# Fitting a minibinder to a MaoC-like domain-containing protein

The surface that this binder covers has two parts: a helical patch of mostly nonpolar side chains with a histidine among them, and a stretch of strand where aromatic and aliphatic residues mix with arginines. It belongs to a MaoC-like domain-containing protein.

Target sequence: MAEPLRVRQASDLGQFLHQPLGPTAWRRVGQDAITAFAALTTDPQWIHVDLARAADELSGGRTIVPGHLLLALLPSLVRETYVVTEARSSWLAALRNVRFRQAIGCDAPFRLCGRLLAVRQRGLTTFVEMQCELVLADRTVAMEVHRVDAFRS

Starting minibinder, 81 residues: SIFEELYKKLPEETRKLIMELFDEALKKHPKLSEEKANLVLSILIRAGAEIAKNEGVKLVGVKVDDNDDDSISVDNFFEES

In silico complex, binder last:
């Protein structure tokens, strides 16, 4: 696992535009996490929580990680690619062009591959745009999104 | 339905703001599928939760782009104080 890119200020990321970030360490989502997430969101579709039916009816024999759970994991994966060490706060400004291309099965390994697209200053806030892909072990892109984070120092 | 439990744990003023912005987005995009509407709401809930931790910034608007290729884009607008 490569160390994350570290910069003091978000504006310093401008010198790294279009360079690869990550890949992160491999991540897996187990059935306990999937079931807890489905229960919390009150959306317990059988494809996420019914192991026996998934084994019989789904082509991979695995339950499927909910797409919303993958989006919820994204902040921690992004922090494995870069860190702004002197930011006092940050928040999600946008998720653009969210696409789920292929299901990620329970316990199937995936990792984040990223690339910085732009760094924009607006007032006291710096916006960092990153293309994010969740990639499976066979190199299939399962999810992609253009993520925008805001940082204030 | 999605994130309903997480939504209920947010401060009341944050919950009201999220629903006002969500309702505005639905009015502007009446043909939005239920699946895409749930994505918009989940993105607003996460933004609201993060902004509740960050004094001096508040969520004031949302823009949604619904694309024909099954992709969706959500841009949050913020006001600094």
């Amino acid at each position: 696992m490569a160390e994350p890119l570290r910069v003091r200020q978000a504006s310093d990321l401008g010198q790294f535009l279009h360079q690869p970030l990550g890949p992160t360490a491999w991540r897996r989502v187990g059935q306990d996490a999937i079931t807890a997430f489905a229960a919390l969101t009150t959306d317990p579709q059988w494809i996420h929580v019914d192991l026996a039916r998934a084994a019989d009816e789904l082509s991979g024999g695995r339950t499927i990680v909910p797409g919303h759970l993958l989006l919820a994991l994204l902040p921690s994966l992004v922090r494995e690619t870069y860190v702004v060490t002197e930011a006092r706060s940050s928040w999600l400004a946008a998720l653009r062009n969210v696409r789920f291309r292929q299901a990620i099965g329970c316990d199937a390994p995936f990792r984040l591959c990223g690339r910085l697209l732009a760094v924009r200053q607006r007032g006291l806030t710096t916006f960092v745009e990153m293309q994010c892909e969740l990639v499976l072990a066979d190199r299939t892109v399962a999810m992609e999104v253009h993520r925008v984070d805001a940082f204030r120092s | 339905s999605i994130f309903e439990e997480l939504y209920k744990k947010l401060p009341e003023e944050t919950r009201k703001l999220i629903m006002e912005l969500f309702d505005e987005a639905l009015k502007k995009h009446p043909k939005l599928s239920e699946e895409k509407a749930n994505l918009v709401l989940s993105i607003l809930i996460r933004a609201g939760a993060e902004i509740a931790k960050n004094e001096g910034v508040k969520l004031v608007g949302v823009k949604v782009d619904d694309n024909d290729d099954d992709s969706i884009s959500v841009d949050n607008f913020f006001e600094e104080s």

Every structure and every effect on binding described here comes from computation, not from an experiment. Each design is made by editing the best design so far and is then compared with it.

## 1. R46->L

Problem: Binder R46 sits in helix 3. The starting design has no reliable placement on the target, so the arginine's contacts are unknown. Does R46->L compromise predicted binding?

Solution: No, the prediction improves, and the edit is kept. The binder now has a defined position, with L46 grazing target L71, A72 and L92. A leucine probably suits these nonpolar neighbors better than a long, charged arginine.

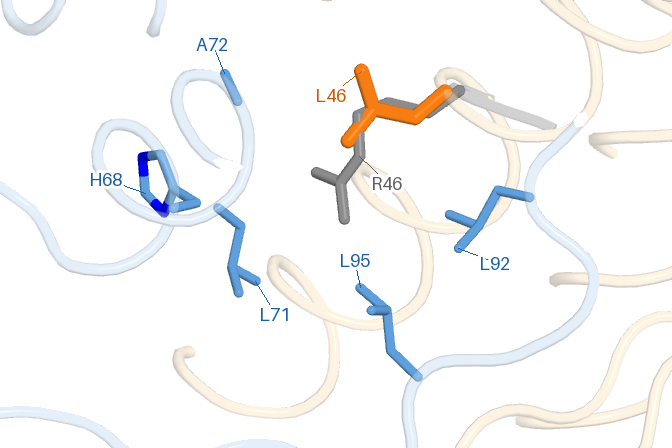
R46->L near target H68, L71, A72, L92 and L95, with the old side chain in gray, the new one in orange and target residues in blue. Here and below, any dashes link polar atoms that lie close in one sampled model; the discussion ignores those that don't recur across predictions.

## 2. L39->E + S71->N

Problem: Binder L39, in helix 3, rests against target H68 and F100, while binder S71, in strand 2, lies against target N97 and R99. Does L39->E + S71->N make a weaker binder?

Solution: Yes, it is predicted to be far weaker, and both edits are dropped. No dependable bound arrangement remains. Burying a charge beside target F100 may be costly, but the larger asparagine could also be responsible.

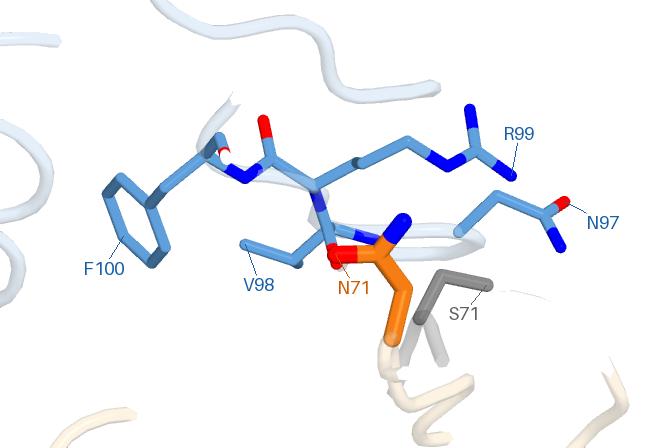
S71->N laid onto the earlier design's pose, with target N97, V98, R99 and F100.

## 3. L39->I + D75->E

Problem: Binder L39 touches target H68 and F100. Binder D75, in strand 2, contacts target A94 and R96, forming a salt bridge with the arginine. Is binding enhanced by L39->I + D75->E?

Solution: No, predicted binding is diminished, and neither edit is kept. I39 touches target L71 and F100 but leaves H68. E75 retains the salt bridge without the packing, and binder E50 gains a salt bridge to target R147. Both edits preserve chemical character, so altered shape at either site is the likely cost.

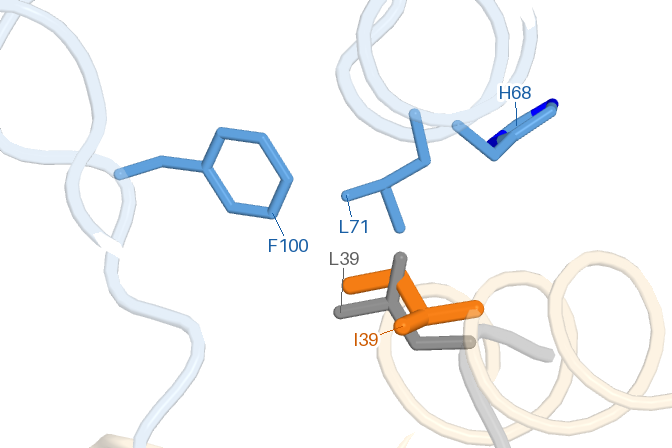
L39->I with target H68, L71 and F100.

## 4. N38->S + N76->L

Problem: Binder N38, in helix 3, has no lasting target contact. Binder N76, in strand 2, hydrogen-bonds to the backbone of target L92 and A93 and pairs its own backbone with A93. Imagine the best design so far with N38->S + N76->L. How would its affinity compare?

Solution: Its predicted affinity is much higher, and both edits are carried forward. L76 keeps the backbone pairing and nestles against target L92 and A93. S38 brushes target H68, and binder D69 now meets target R99. Nonpolar packing beside paired strands plausibly helps, although the two edits cannot be credited separately.

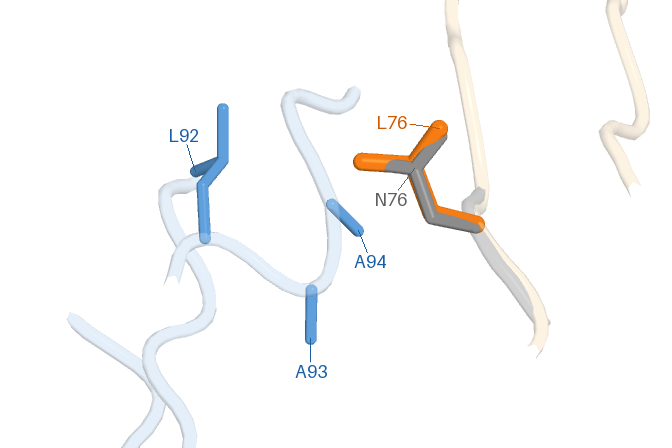
N76->L with target L92, A93 and A94.

## 5. S1->E

Problem: Binder S1, in the loop that begins the chain, leans on target L40. Does the S1->E variant hold on to the target more tightly?

Solution: Seemingly not; its modelled grip stays similar, so S1 remains. E1 only skims target L40, which suggests that this terminal contact contributes little.

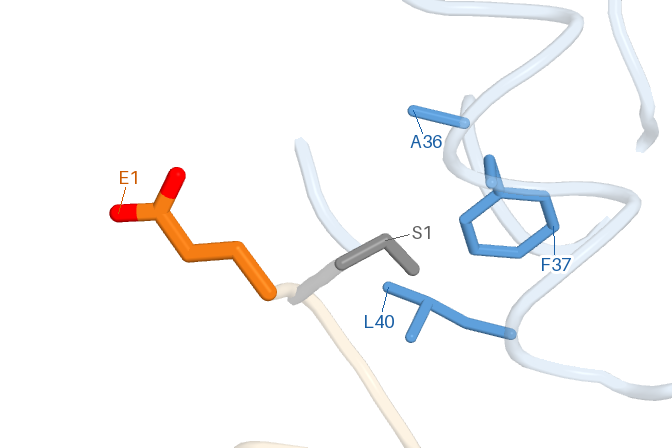
S1->E with target A36, F37 and L40.

## 6. S1->L + I72->Y

Problem: Binder S1 touches target L40. Binder I72, in strand 2, pairs its backbone with target N97 and V98 and packs against V98. Does S1->L + I72->Y compromise binding?

Solution: Yes, predicted binding suffers greatly, and the pair is discarded. Y72 keeps the isoleucine's contacts, L1 grazes target T41 and T42, and the backbone of binder G56 gains a hydrogen bond to target R152. However, binder L39 loses target F100, binder I43 loses target L71, and binder S42 loses its hydrogen bond to target H68. The bulky tyrosine may be displacing helix 3, though this pair alone cannot show that.

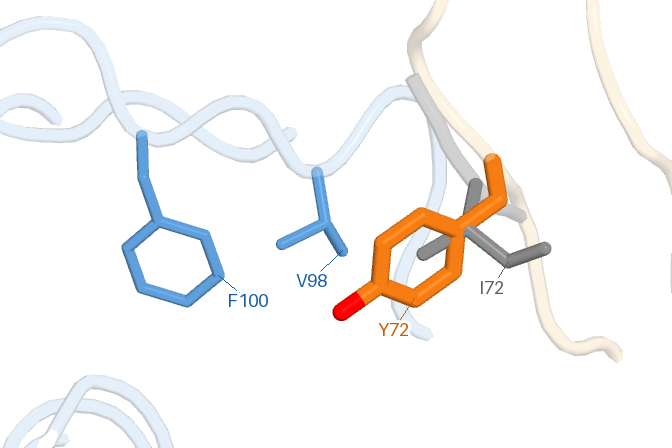
I72->Y with target V98 and F100.

## 7. I72->Y

Problem: Now only binder I72 changes, at its pairing with target N97 and V98. Does I72->Y by itself make a weaker binder?

Solution: Yes, a far weaker one in the prediction, so I72 stays. The backbone pairing and the packing against target V98 survive, yet binder S42 again loses its hydrogen bond to target H68. Tyrosine is thus enough to do the damage, probably because its ring is too large for the site. The lost bond may be merely a symptom of that poor fit.

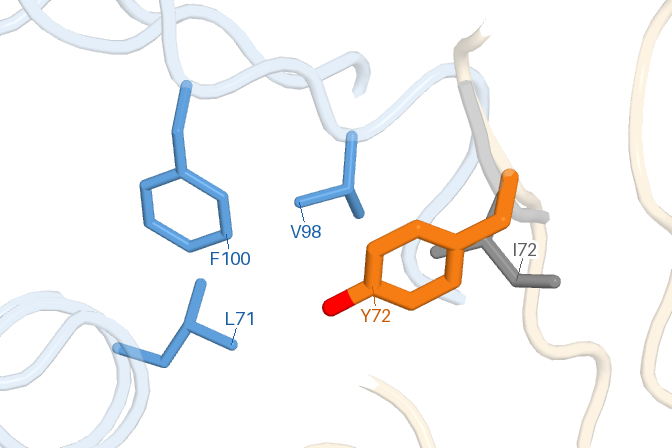
I72->Y with target L71, V98 and F100.

## 8. D70->N + D75->L

Problem: In binder strand 2, D70 makes no persistent target contact, while D75 lies against target R96 in a salt bridge. Is binding enhanced by D70->N + D75->L?

Solution: No, computed binding is diminished, and both aspartates stay. N70 remains clear of the target, and L75 touches target R96 but cannot pair with its charge. The missing salt bridge is the likeliest cause, although removing the other negative charge may also matter near these arginines.

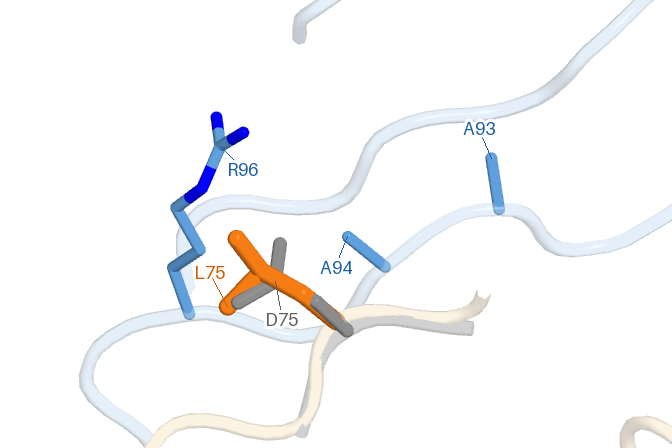
D75->L with target A93, A94 and R96.

## 9. F3->M + V74->E

Problem: Binder F3, in helix 1, sits against target F37 and H68. Binder V74, in strand 2, pairs its backbone with target L95. Picture a version differing only by F3->M + V74->E. How would its affinity compare?

Solution: Its expected affinity is much lower, and the edits are dropped. The binder no longer settles convincingly on the target. Glutamate favors strands less than valine does and may disrupt the pairing, but losing the aromatic ring could contribute too.

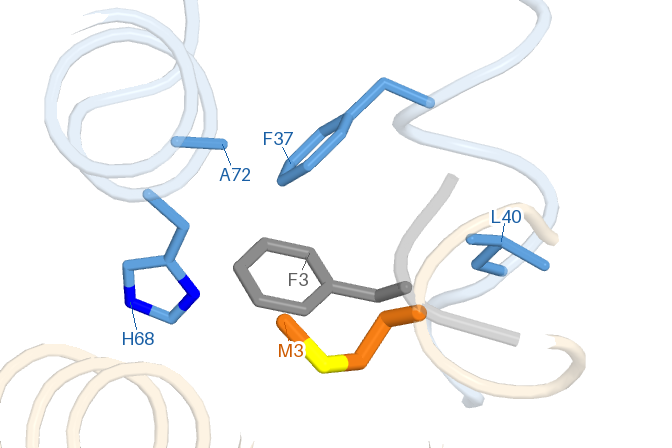
F3->M laid onto the earlier design's pose, with target F37, L40, H68 and A72.

## 10. N67->T + S71->N

Problem: Binder N67, in strand 1, lightly touches target N97. Binder S71 hydrogen-bonds to that residue and packs against it and target R99. Does the N67->T + S71->N variant hold on more tightly?

Solution: Seemingly not; its predicted grip loosens sharply, and neither edit is kept. T67 has no lasting contact, N71 keeps the packing without the hydrogen bond, and binder D69 loses its packing and salt bridge with target R99. Design 2 also carries S71->N, which suggests that serine's small size matters, though neither design isolates the edit.

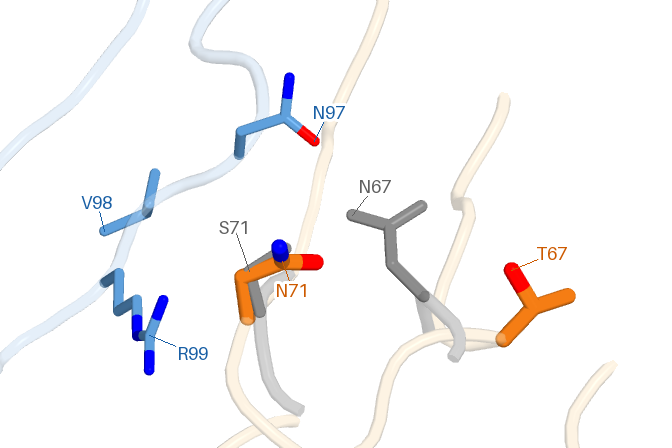
N67->T + S71->N with target N97, V98 and R99.

## 11. E4->D + S42->A

Problem: Binder E4, in helix 1, touches target L40. Binder S42, in helix 3, rests on target H68 and hydrogen-bonds to it. Does E4->D + S42->A compromise binding?

Solution: No, predicted binding matches that of the best design so far, which stays in place. D4 still meets target L40, and A42 meets target H68 without the hydrogen bond. That bond may add little, since water can satisfy the same groups.

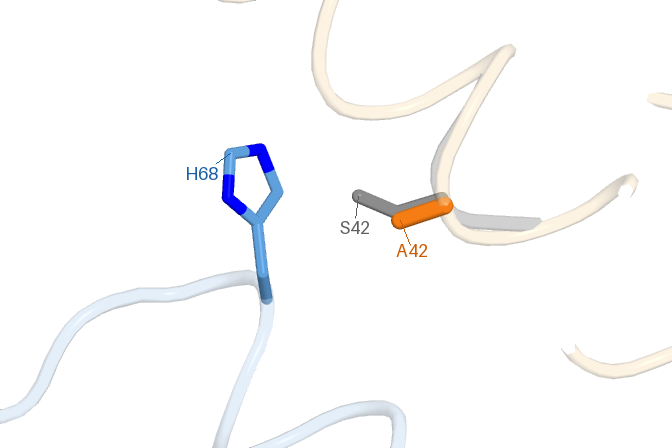
S42->A with target H68.

## 12. F3->L + L46->W

Problem: At the helical patch, binder F3 contacts target F37 and H68, and binder L46 contacts target L71 and A72. Does F3->L + L46->W make a weaker binder?

Solution: Yes, it is modelled as weaker and is set aside. Neither new residue keeps a steady hold on the target. Binder E50 loses its hydrogen bond to the backbone of target L92, though it also escapes the like charge of target D149. Leucine may be too short at position 3, or tryptophan too large at 46, despite both being hydrophobic.

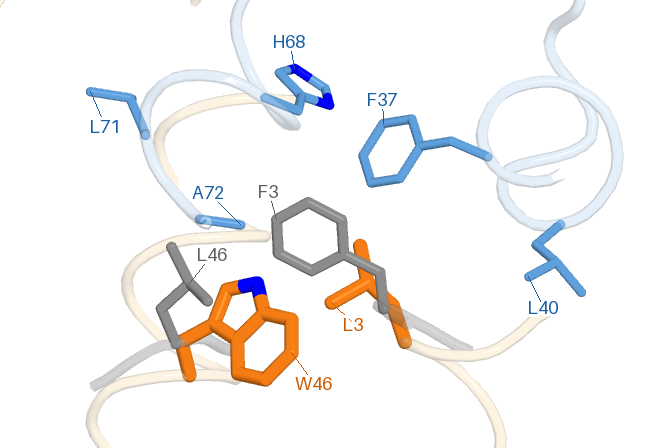
F3->L + L46->W with target F37, L40, H68, L71 and A72.

## 13. L76->K

Problem: Binder L76 lies against target L92 and A93, its backbone paired with A93. Is binding enhanced by L76->K?

Solution: No, predicted binding is greatly diminished, and L76 stays. The variant finds no trustworthy position on the target. This single edit shows how sensitive the site is, probably because lysine's charge would have to shed water beside nonpolar residues that offer nothing in return.

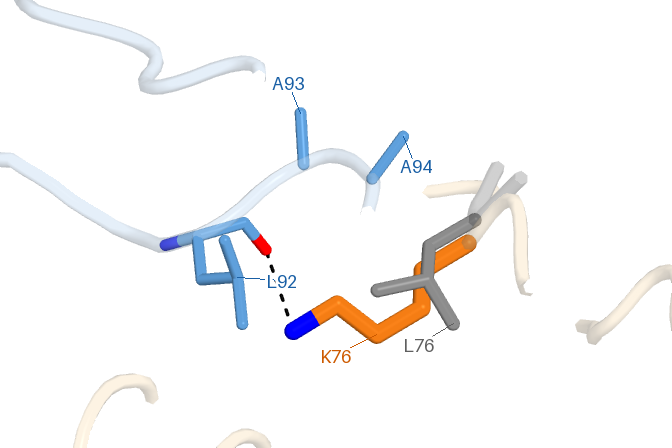
L76->K with target L92, A93 and A94.

## 14. I51->Q + L76->Q

Problem: Binder I51, in helix 3, leans on target W91, and binder L76 covers target L92 and A93. Imagine changing only I51->Q + L76->Q. How would affinity compare?

Solution: Computed affinity is much lower, so both edits are dropped. Q76 keeps the backbone pairing but loses the packing, and Q51 hardly reaches target W91. Hydrogen bonds from binder E50 to target L92 and from binder E80 to target T125 also vanish. Together with designs 4 and 13, this suggests that position 76 needs a nonpolar side chain, though Q51 may share the blame.

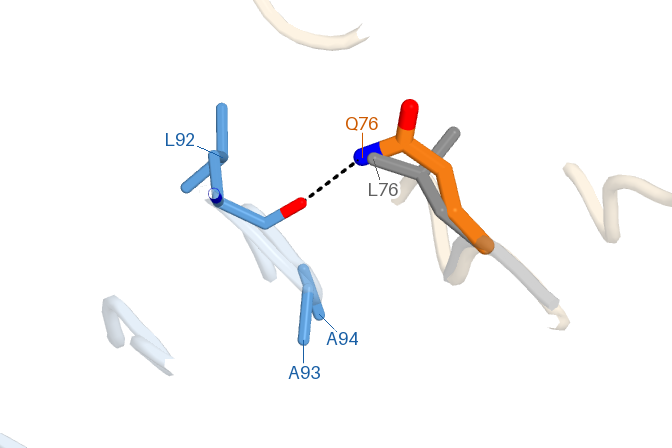
L76->Q with target L92, A93 and A94.

## 15. I51->D + F78->Y

Problem: Binder I51 touches target W91, while binder F78, in strand 2, touches target W91 and A93. Does the I51->D + F78->Y variant hold on more tightly?

Solution: Seemingly not; its predicted grip stays similar, and the pair is not adopted. Y78 stays on target W91 and adds a hydrogen bond to the backbone of target L92. D51 falls out of contact, and binder N54 and E80 lose hydrogen bonds to target S89 and T125, respectively. A gain and a loss may cancel, or both edits may matter little.

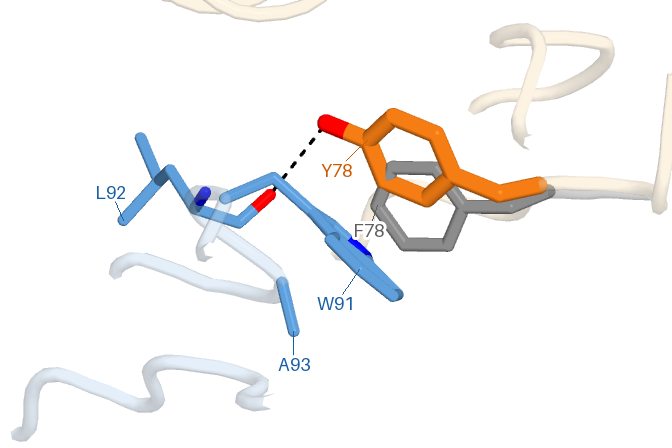
F78->Y with target W91, L92 and A93.

## 16. L46->V + I72->H

Problem: Binder L46 rests on target L71 and A72. Binder I72 pairs with the backbone of target N97 and V98 and lies against V98. Does L46->V + I72->H compromise binding?

Solution: Yes, severely in the prediction, and neither edit survives. No well-defined complex emerges. Histidine, like tyrosine, brings a ring with polar atoms to position 72 and may fit just as poorly, while the shorter valine could also fall short of the helical patch.

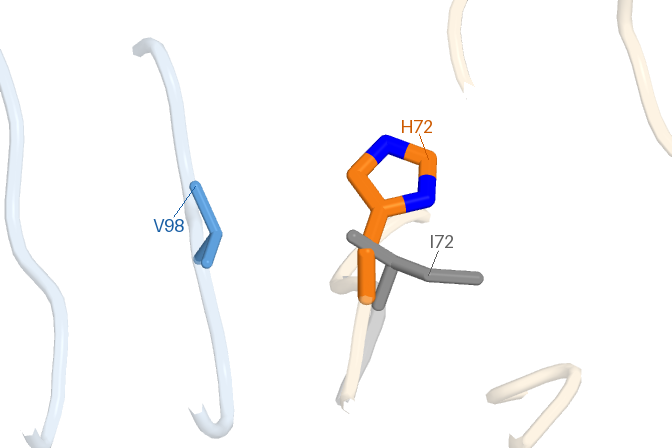
I72->H with target V98.

## 17. K53->G + F78->Y

Problem: Binder K53 sits in a loop with no regular target contact, and binder F78 lies against target W91 and A93. Does K53->G + F78->Y make a weaker binder?

Solution: No, it is predicted to be stronger, and both edits are carried forward. Y78 packs against target W91 and L92 and hydrogen-bonds to the L92 backbone, while binder E80 gains contact with target W91. G53 stays out of contact. The tyrosine's hydroxyl may help, and glycine may let the loop relax. Since F78->Y brings no net gain in design 15, it cannot take sole credit.

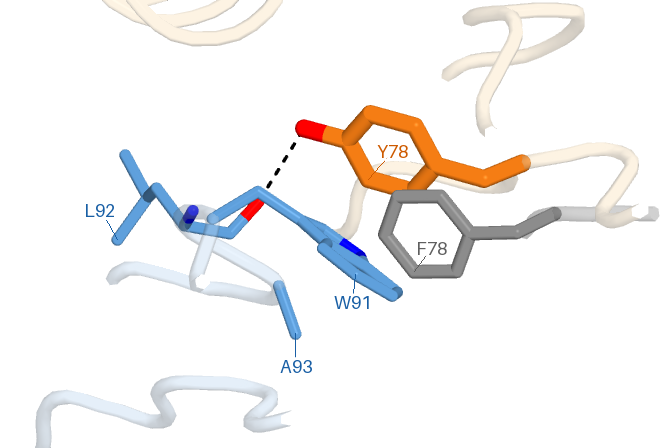
F78->Y with target W91, L92 and A93.

## 18. S42->A

Problem: Binder S42 still touches and hydrogen-bonds to target H68. Is binding enhanced by S42->A alone?

Solution: No, modelled binding is essentially unaltered, and S42 is retained. A42 keeps the contact with target H68 but not the hydrogen bond. As in design 11, that bond appears dispensable, so its loss is unlikely to explain the large drop with I72->Y.

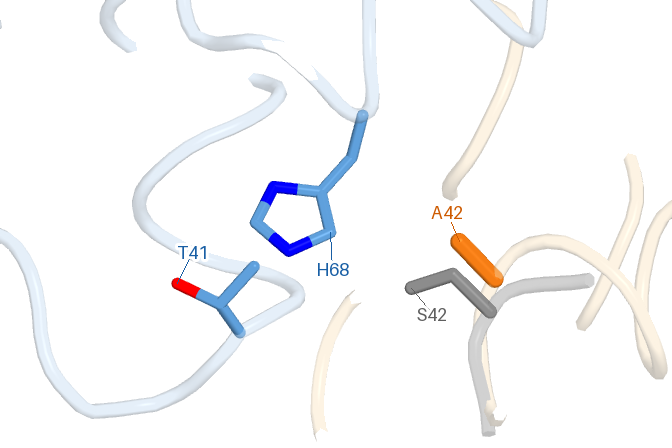
S42->A with target T41 and H68.

## The resulting binder

The best design overall is design 17, which carries N38->S + R46->L + K53->G + N76->L + F78->Y. It is predicted to bind far better than the starting design, with a confidently modelled interface.

Final sequence: SIFEELYKKLPEETRKLIMELFDEALKKHPKLSEEKASLVLSILILAGAEIAGNEGVKLVGVKVDDNDDDSISVDLFYEES

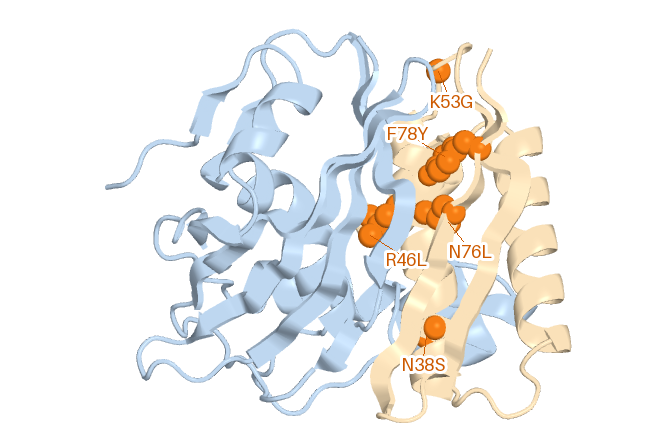
The whole final complex, with the target in pale blue, the binder in pale orange and side chains that differ from the start as orange spheres.

## What this target wants from a binder

The predictions favor a binder strand that pairs its backbone with the target's, here through binder I72, V74 and L76 against target V98, N97, L95 and A93. The firmest side-chain preferences, each backed by a single edit, are isoleucine over tyrosine at 72 and leucine over lysine at 76. Paired edits suggest keeping a small serine at 71, a strand-friendly valine at 74 and an aspartate at 75 facing target R96. Tyrosine suits position 78, where it can both cover target W91 and reach the L92 backbone.

Against the target's helical patch and F100, the predictions favor nonpolar side chains of matching size: leucine at binder 46 and, less certainly, leucine at 39 and phenylalanine at 3. Binder positions 1, 4 and 42 appear more forgiving.

The predictions disfavor rings at binder 72 and polar or charged residues at 76. They probably also disfavor asparagine at 71, negative charge at 39 or 74, and tryptophan at 46, although those edits appear only alongside others.